The target is a glutaredoxin family protein from Chloroflexota, and the sequence used may represent just one domain of it.

Target sequence: MAADPADEVEVVLYMGTDCHLCQIARHLLLALRRSIPFRLREVEIASDPDLERRYLLEVPVIEVDGEVAAQAPVKIEAVRAAVVRARLRRAALG

Starting binder, an 88-residue minibinder: PDEVARRLLKLKDKNVKEGDREGLLNLLKFIMAVGREYGVTQYSPDIVDYLLAGEYEKAREVARAKIEELLKYDRKSLEEIAKEFEAQ

Predicted starting complex, target first:
């Protein structure tokens, strides 16, 4: 029951309204999580004007533990590599 | 075929239909991706302001100027980026 520090890696997906590329990125992340544990947080940029101005032309943007791992066009293997690295970092600190 | 060059040339010489917001956003994201590949800044606060205000024709004019800058780069590299982008 103790949380594995590596499983606490946080992946954030920034998304835009009516964004087809963002929906593809979400699907890829859900599929990836079936094989490599991480926490997923989805952020709709329309919820915050500062986020919308910052990310409107960038979404989808995927961050792993606060570092950008992928942007459009999303290459899921880059995200996988970033998650693996983040999991190793957390395990080493633990 | 030279799909990226064909697409860029069409947009350079052609008005984008009013109301095709998703298409314009996708074109601008492609321009940003190319800028990242070549290490050049493509960000423009004016484009974002225009888009949020619904001033799509002004955003398209800026996009056309950025396309002309991109045509200075190696077309083969642009084609590779476009293939990755459109495979999404």
């Amino acid at each position: 029951m103790a949380a594995d520090p590596a499983d606490e890696v946080e992946v954030v997906l920034y998304m835009g309204t009516d964004c087809h590329l963002c929906q593809i990125a979400r699907h890829l992340l859900l599929a990836l999580r079936r094989s490599i544990p991480f926490r997923l947080r989805e952020v709709e940029i329309a919820s915050d004007p500062d986020l919308e101005r910052r990310y409107l032309l960038e979404v989808p943007v995927i961050e792993v533990d606060g570092e950008v791992a992928a942007q459009a066009p999303v290459k899921i293997e880059a995200v996988r590599a970033a998650v693996v690295r983040a999991r190793l970092r957390r395990a080493a600190l633990g | 075929p030279d799909e990226v060059a064909r697409r860029l040339l069409k947009l350079k010489d052609k008005n984008v239909k009013e109301g095709d917001r998703e298409g314009l956003l996708n074109l601008l994201k492609f321009i940003m991706a190319v800028g990242r590949e070549y290490g050049v800044t493509q960000y423009s606060p004016d484009i974002v302001d225009y888009l949020l205000a619904g001033e799509y024709e002004k955003a398209r004019e800026v996009a056309r100027a950025k396309i002309e800058e991109l045509l200075k780069y190696d077309r083969k590299s642009l084609e590779e980026i476009a293939k990755e982008f459109e495979a999404q």

The target site brought together the stretch from Thr17 to Leu21, a helix and loop spanning Glu52 to Val59, and a patch around Gln71, Ala72 and Pro73. Every structure and binding outcome described here was computed, and none was measured. Substitutions always refer to the binder, and each design was built on and compared with the baseline, the best design up to that point.

## Design 1: positions 30 and 52

Phe30Tyr with Leu52Phe was predicted to impair binding. Phe30, in binder helix 2, had no stable target contact, while Leu52, in helix 3, lay against target Glu52, Arg53 and Leu56. The variant could not be placed reliably on the target, and the old contacts did not explain the setback.

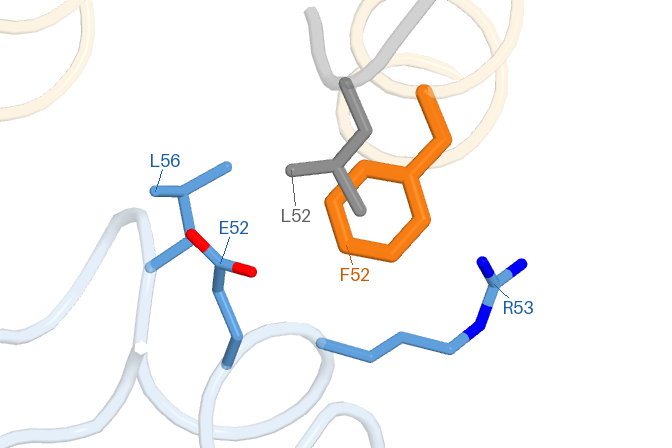
Leu52Phe beside target Glu52, Arg53 and Leu56, with the old side chain gray, the new one orange and target residues blue. Dashes in these pictures mark polar contacts in a single prediction; the description keeps to bonds found in a majority of the models.

## Design 2: positions 49 and 85

With Asp49Glu and Phe85Met, predicted affinity decreased. Binder Asp49 had formed a salt bridge with target Arg53, and Phe85, in helix 5, had covered target Leu21, Ala72 and Pro73. Lengthening the acid or removing the ring may have spoiled the fit, but no dependable pose showed which.

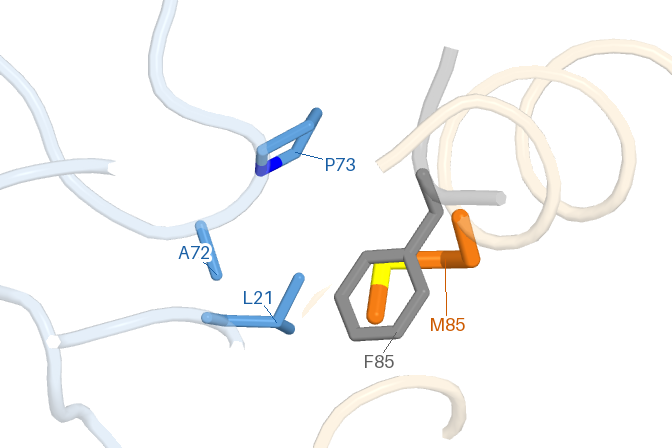
Phe85Met near target Leu21, Ala72 and Pro73.

## Design 3: positions 28 and 84

Leu28Arg and Glu84Met were predicted to be deleterious together. Binder Leu28 had rested on target Leu57, and Glu84 on target Pro73 and Lys75. The new arrangement was uncertain, though a charged arginine would plausibly be a poor substitute in a leucine-to-leucine contact.

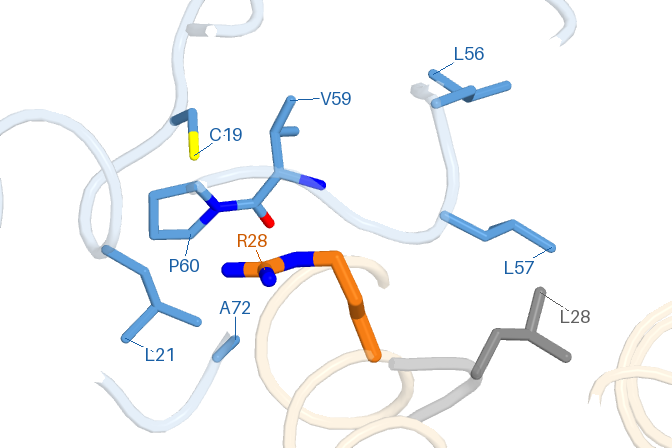
Leu28Arg, overlaid on the baseline pose, near target Leu56, Leu57 and Val59.

## Design 4: positions 27 and 28

The modelled interface deteriorated with Leu27Phe and Leu28Ile, leaving no trustworthy pose. Binder Leu27 had made no lasting target contact. Isoleucine kept position 28 nonpolar but branches closer to the backbone, so the contact with target Leu57 may depend on shape, unless the new phenylalanine was responsible.

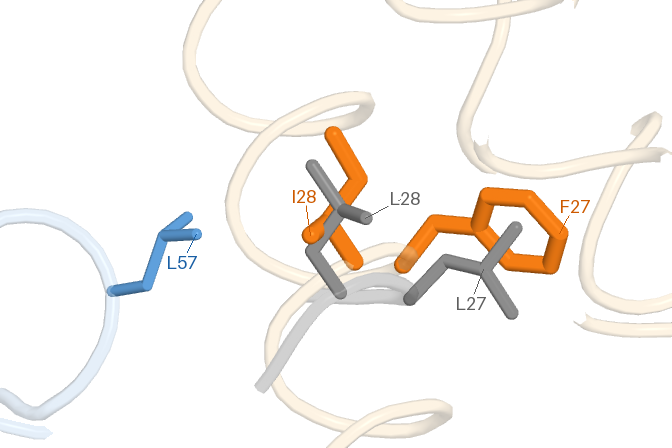
Leu28Ile and Leu27Phe with target Leu57.

## Design 5: positions 29 and 36

Combining Lys29Leu with Arg36Leu lowered predicted affinity. Both sat in binder helix 2. Lys29 had touched target Leu57 and Val59, hydrogen bonding to the latter's backbone. Arg36 had paired with target Glu58, leaned on Gln71 and hydrogen bonded to the Ala72 backbone. The variant's placement was unresolved, but leucine side chains can supply none of these polar links.

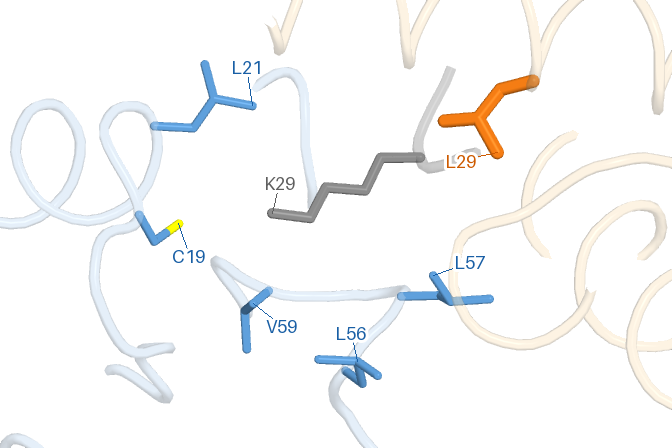
Lys29Leu, overlaid on the baseline pose, near target Cys19, Leu57 and Val59.

## Design 6: positions 36 and 48

Arg36Ile plus Val48Ala was predicted to impair binding. Isoleucine lacks the charge that binder Arg36 offered target Glu58, and alanine offers less surface than binder Val48 had laid against target Arg53 and Leu57. Either loss could account for the uncertain pose.

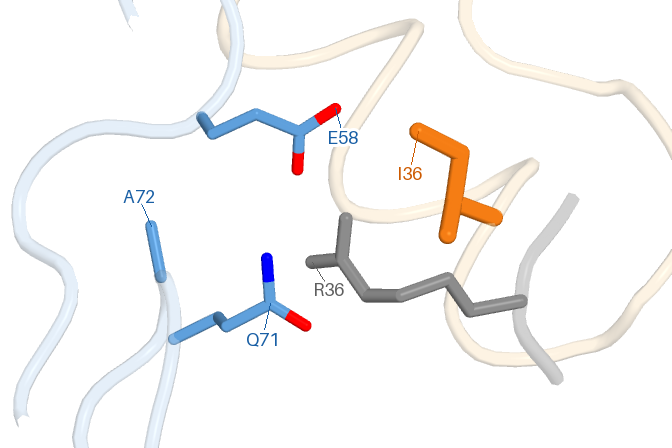
Arg36Ile, overlaid on the baseline pose, near target Glu58, Gln71 and Ala72.

## Design 7: positions 29 and 30

Lys29Met with Phe30Tyr was predicted to improve binding, and this design became the baseline. Binder Met29 gave up lysine's backbone hydrogen bond and settled against target Cys19 and Val59, nonpolar neighbors that should suit a flexible, uncharged chain. Tyr30 only grazed target Leu21.

Elsewhere, binder Asn26 gained a hydrogen bond to the target Asp18 backbone, and binder Glu22 met Asp18 despite their like charges. Binder Phe85 lost contact with target Ala72. Methionine looked the likelier contributor, although it was not tested alone.

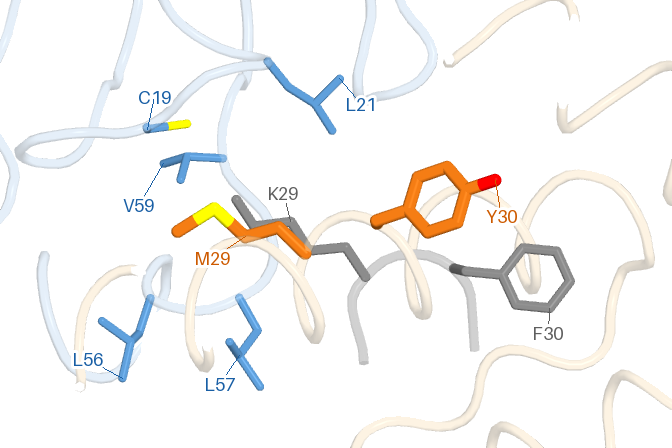
Lys29Met and Phe30Tyr near target Cys19, Leu21 and Val59.

## Design 8: positions 36 and 52

Predicted affinity decreased sharply with Arg36Asn and Leu52Trp, and no convincing pose emerged. Asparagine is polar but neutral, and probably too short to link target Glu58 and Ala72 as arginine had. Tryptophan may also have been too bulky beside target Arg53 and Leu56.

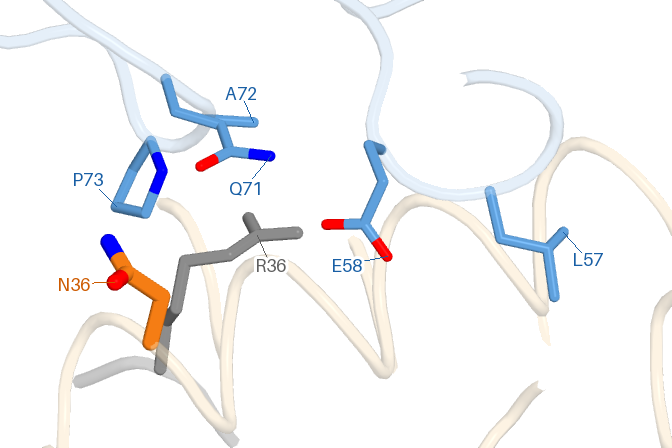
Arg36Asn, overlaid on the baseline pose, near target Glu58, Gln71 and Ala72.

## Design 9: positions 21 and 36

Arg21Lys and Arg36Val together were predicted to be strongly deleterious. The two binder arginines had formed salt bridges with target Glu52 and Glu58, respectively. Lysine retained a charge whereas valine did not, making position 36 the stronger suspect, though the pose was too uncertain to check.

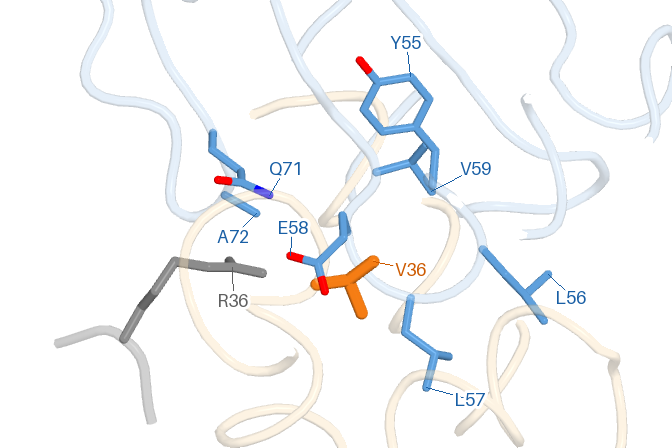
Arg36Val, overlaid on the baseline pose, near target Glu58, Gln71 and Ala72.

## Design 10: positions 26, 29 and 73

With Asn26Asp, Met29Lys and Tyr73Ala, the modelled interface deteriorated greatly and could not be reliably located. Binder Asn26 had touched target His20 and hydrogen bonded to the Asp18 and His20 backbones. Aspartate lacks its amide donor and might repel Asp18. Lysine returned a charge to the position facing target Cys19 and Val59, while binder Tyr73, in helix 4, had no regular contact to lose.

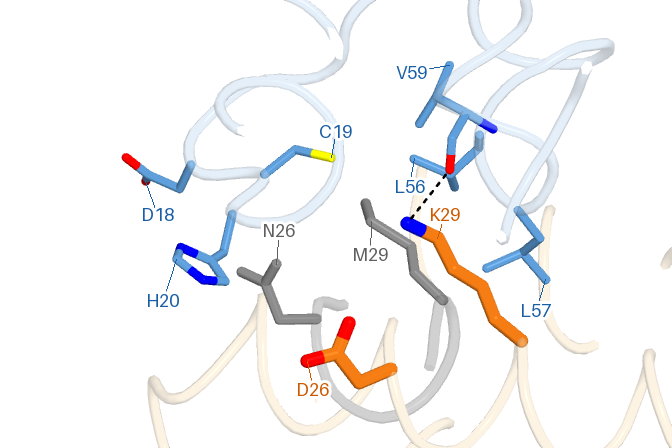
Met29Lys and Asn26Asp near target Asp18, Cys19, His20 and Val59.

## Design 11: positions 22, 36 and 37

Glu22Asp, Arg36Trp and Glu37Lys were predicted to impair binding severely. Binder Glu37 had touched target Pro73 and paired with Lys75, so reversing its charge probably introduced repulsion. Tryptophan could not replace the salt bridge to target Glu58, and Asp22 kept an acid at the position facing target Asp18. The new contacts remained undetermined.

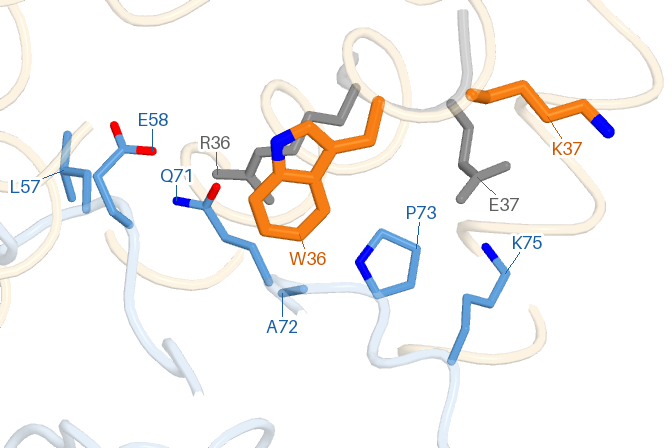
Arg36Trp and Glu37Lys, overlaid on the baseline pose, near target Glu58, Pro73 and Lys75.

## Design 12: positions 22, 28 and 36

Predicted affinity fell with Glu22Ala, Leu28Ser and Arg36Lys. Removing the acid near target Asp18 and keeping a positive charge for target Glu58 did not yield a reliable pose. Serine may have left target Leu57 poorly covered, and lysine lacks the broad guanidinium group that lets arginine reach several partners.

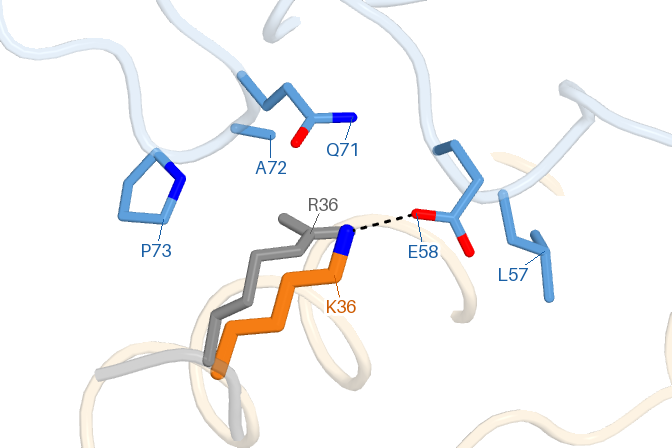
Arg36Lys near target Glu58, Gln71 and Ala72.

## Design 13: positions 29 and 36

Met29Glu with Arg36Tyr caused a large drop in predicted affinity. The binder's position was ill defined, but the likely costs were an acid against nonpolar target Cys19 and Val59, and the loss of a positive partner for target Glu58.

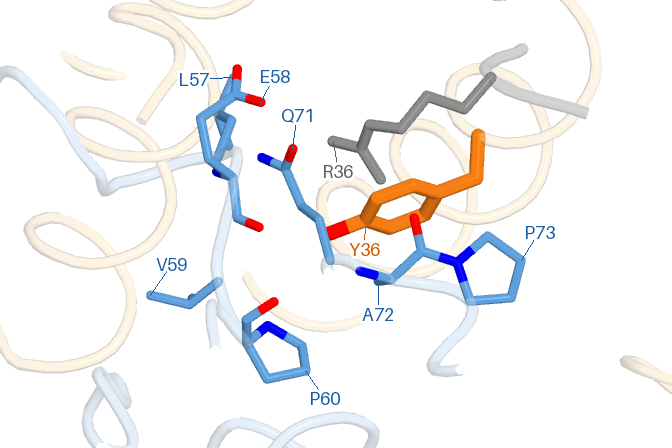
Arg36Tyr, overlaid on the baseline pose, near target Glu58, Gln71 and Ala72.

## Design 14: positions 29 and 73

Met29Lys paired with Tyr73His was predicted to be deleterious, again without a secure pose. Since binder Tyr73 had no persistent target contact, losing methionine's packing on target Cys19 and Val59 was the simpler explanation. An effect of histidine on the binder's fold could not be excluded.

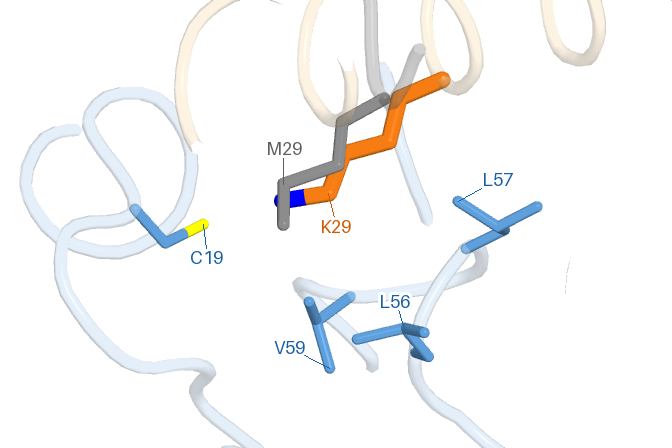
Met29Lys near target Cys19, Leu56, Leu57 and Val59.

## Design 15: positions 44, 52 and 84

With Ser44Arg, Leu52Phe and Glu84Met, the modelled interface improved greatly, and all three were carried forward. Binder Phe52 met the same target residues as leucine had, Glu52, Arg53 and Leu56, perhaps covering them more fully. Positions 44 and 84 had no consistent target contact in either the baseline or the variant, and binder Leu51 lost contact with target Leu57.

These contacts did not explain so large a gain. Leu52Phe and Glu84Met had each appeared in a design that fared worse, a reminder that a combination's outcome cannot be assigned to each member.

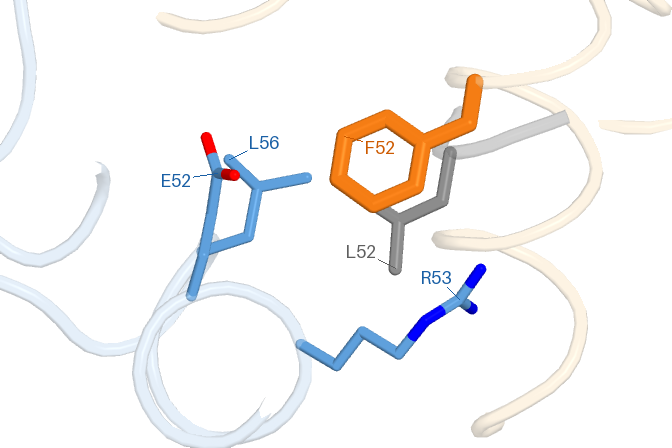
Leu52Phe beside target Glu52, Arg53 and Leu56.

## Design 16: positions 12 and 66

Lys12Arg and Lys66Phe were predicted to be highly beneficial, and both were kept. Neither position, in binder helices 1 and 4, held a stable target contact before or after, so the effect was presumably indirect. Binder Arg21 showed its salt bridge to target Glu52, Met32 gained contact with target Leu57, and Glu22 reached target Thr17 while its charge moved away from that of Asp18. Binder Ala33 and Glu37 both left target Pro73.

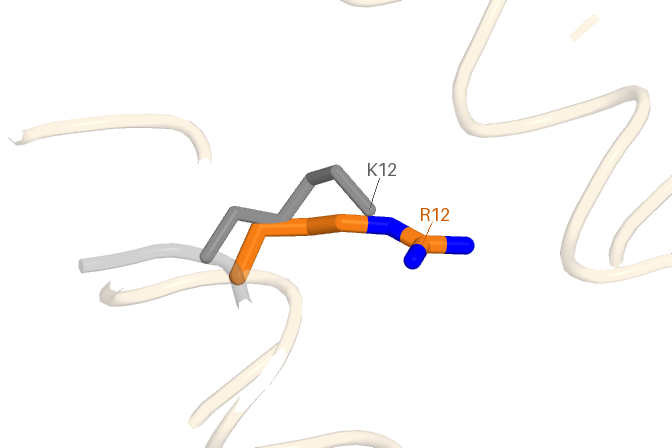
Lys12Arg, with no target residue close enough to be drawn.

## The resulting binder

Design 16 was the best overall, with a confidently modelled interface and far higher predicted affinity than the start. It carried Lys12Arg, Lys29Met, Phe30Tyr, Ser44Arg, Leu52Phe, Lys66Phe and Glu84Met.

Final sequence: PDEVARRLLKLRDKNVKEGDREGLLNLLMYIMAVGREYGVTQYRPDIVDYLFAGEYEKAREVARAFIEELLKYDRKSLEEIAKMFEAQ

In this model, binder Tyr30 lay against target His20 and Leu21. Binder Arg44, though it had shown no stable contact when introduced, now paired with target Glu58 and hydrogen bonded to the backbones of Arg53, Arg54 and Leu56.

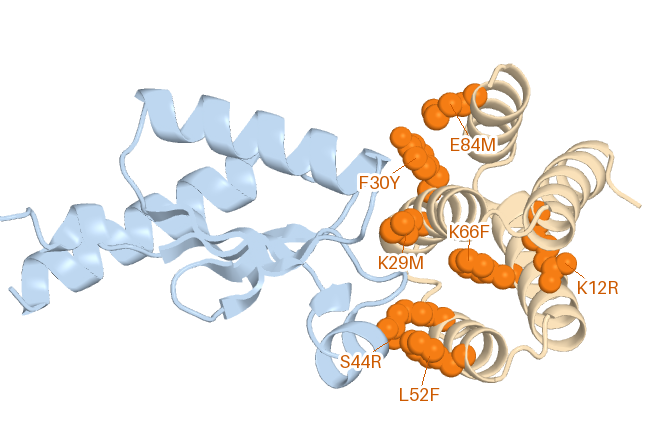
The final complex, with the target pale blue, the binder pale orange and side chains that differ from the start as orange spheres.

## What the target wants

The predictions favored nonpolar cover from binder helices 2 and 3 over target Leu56, Leu57 and Val59. This came from Leu25, Leu28, Met32, Val48 and Phe52, with flexible Met29 also reaching target Cys19.

Around that patch, they favored long, positively charged binder side chains: Arg36 and Arg44 for target Glu58 and nearby backbone, and Arg21 for target Glu52. Binder Asp49 supplied an acid for target Arg53, and Asn26 a neutral amide for the backbone around target Asp18 and His20.

The predictions argued against replacing binder Arg36, even with lysine, and against altering Leu28 or putting a charge at position 29. Because substitutions always came in combinations, these preferences remain inferences, best supported at position 36, where every design that replaced arginine was predicted to bind less well.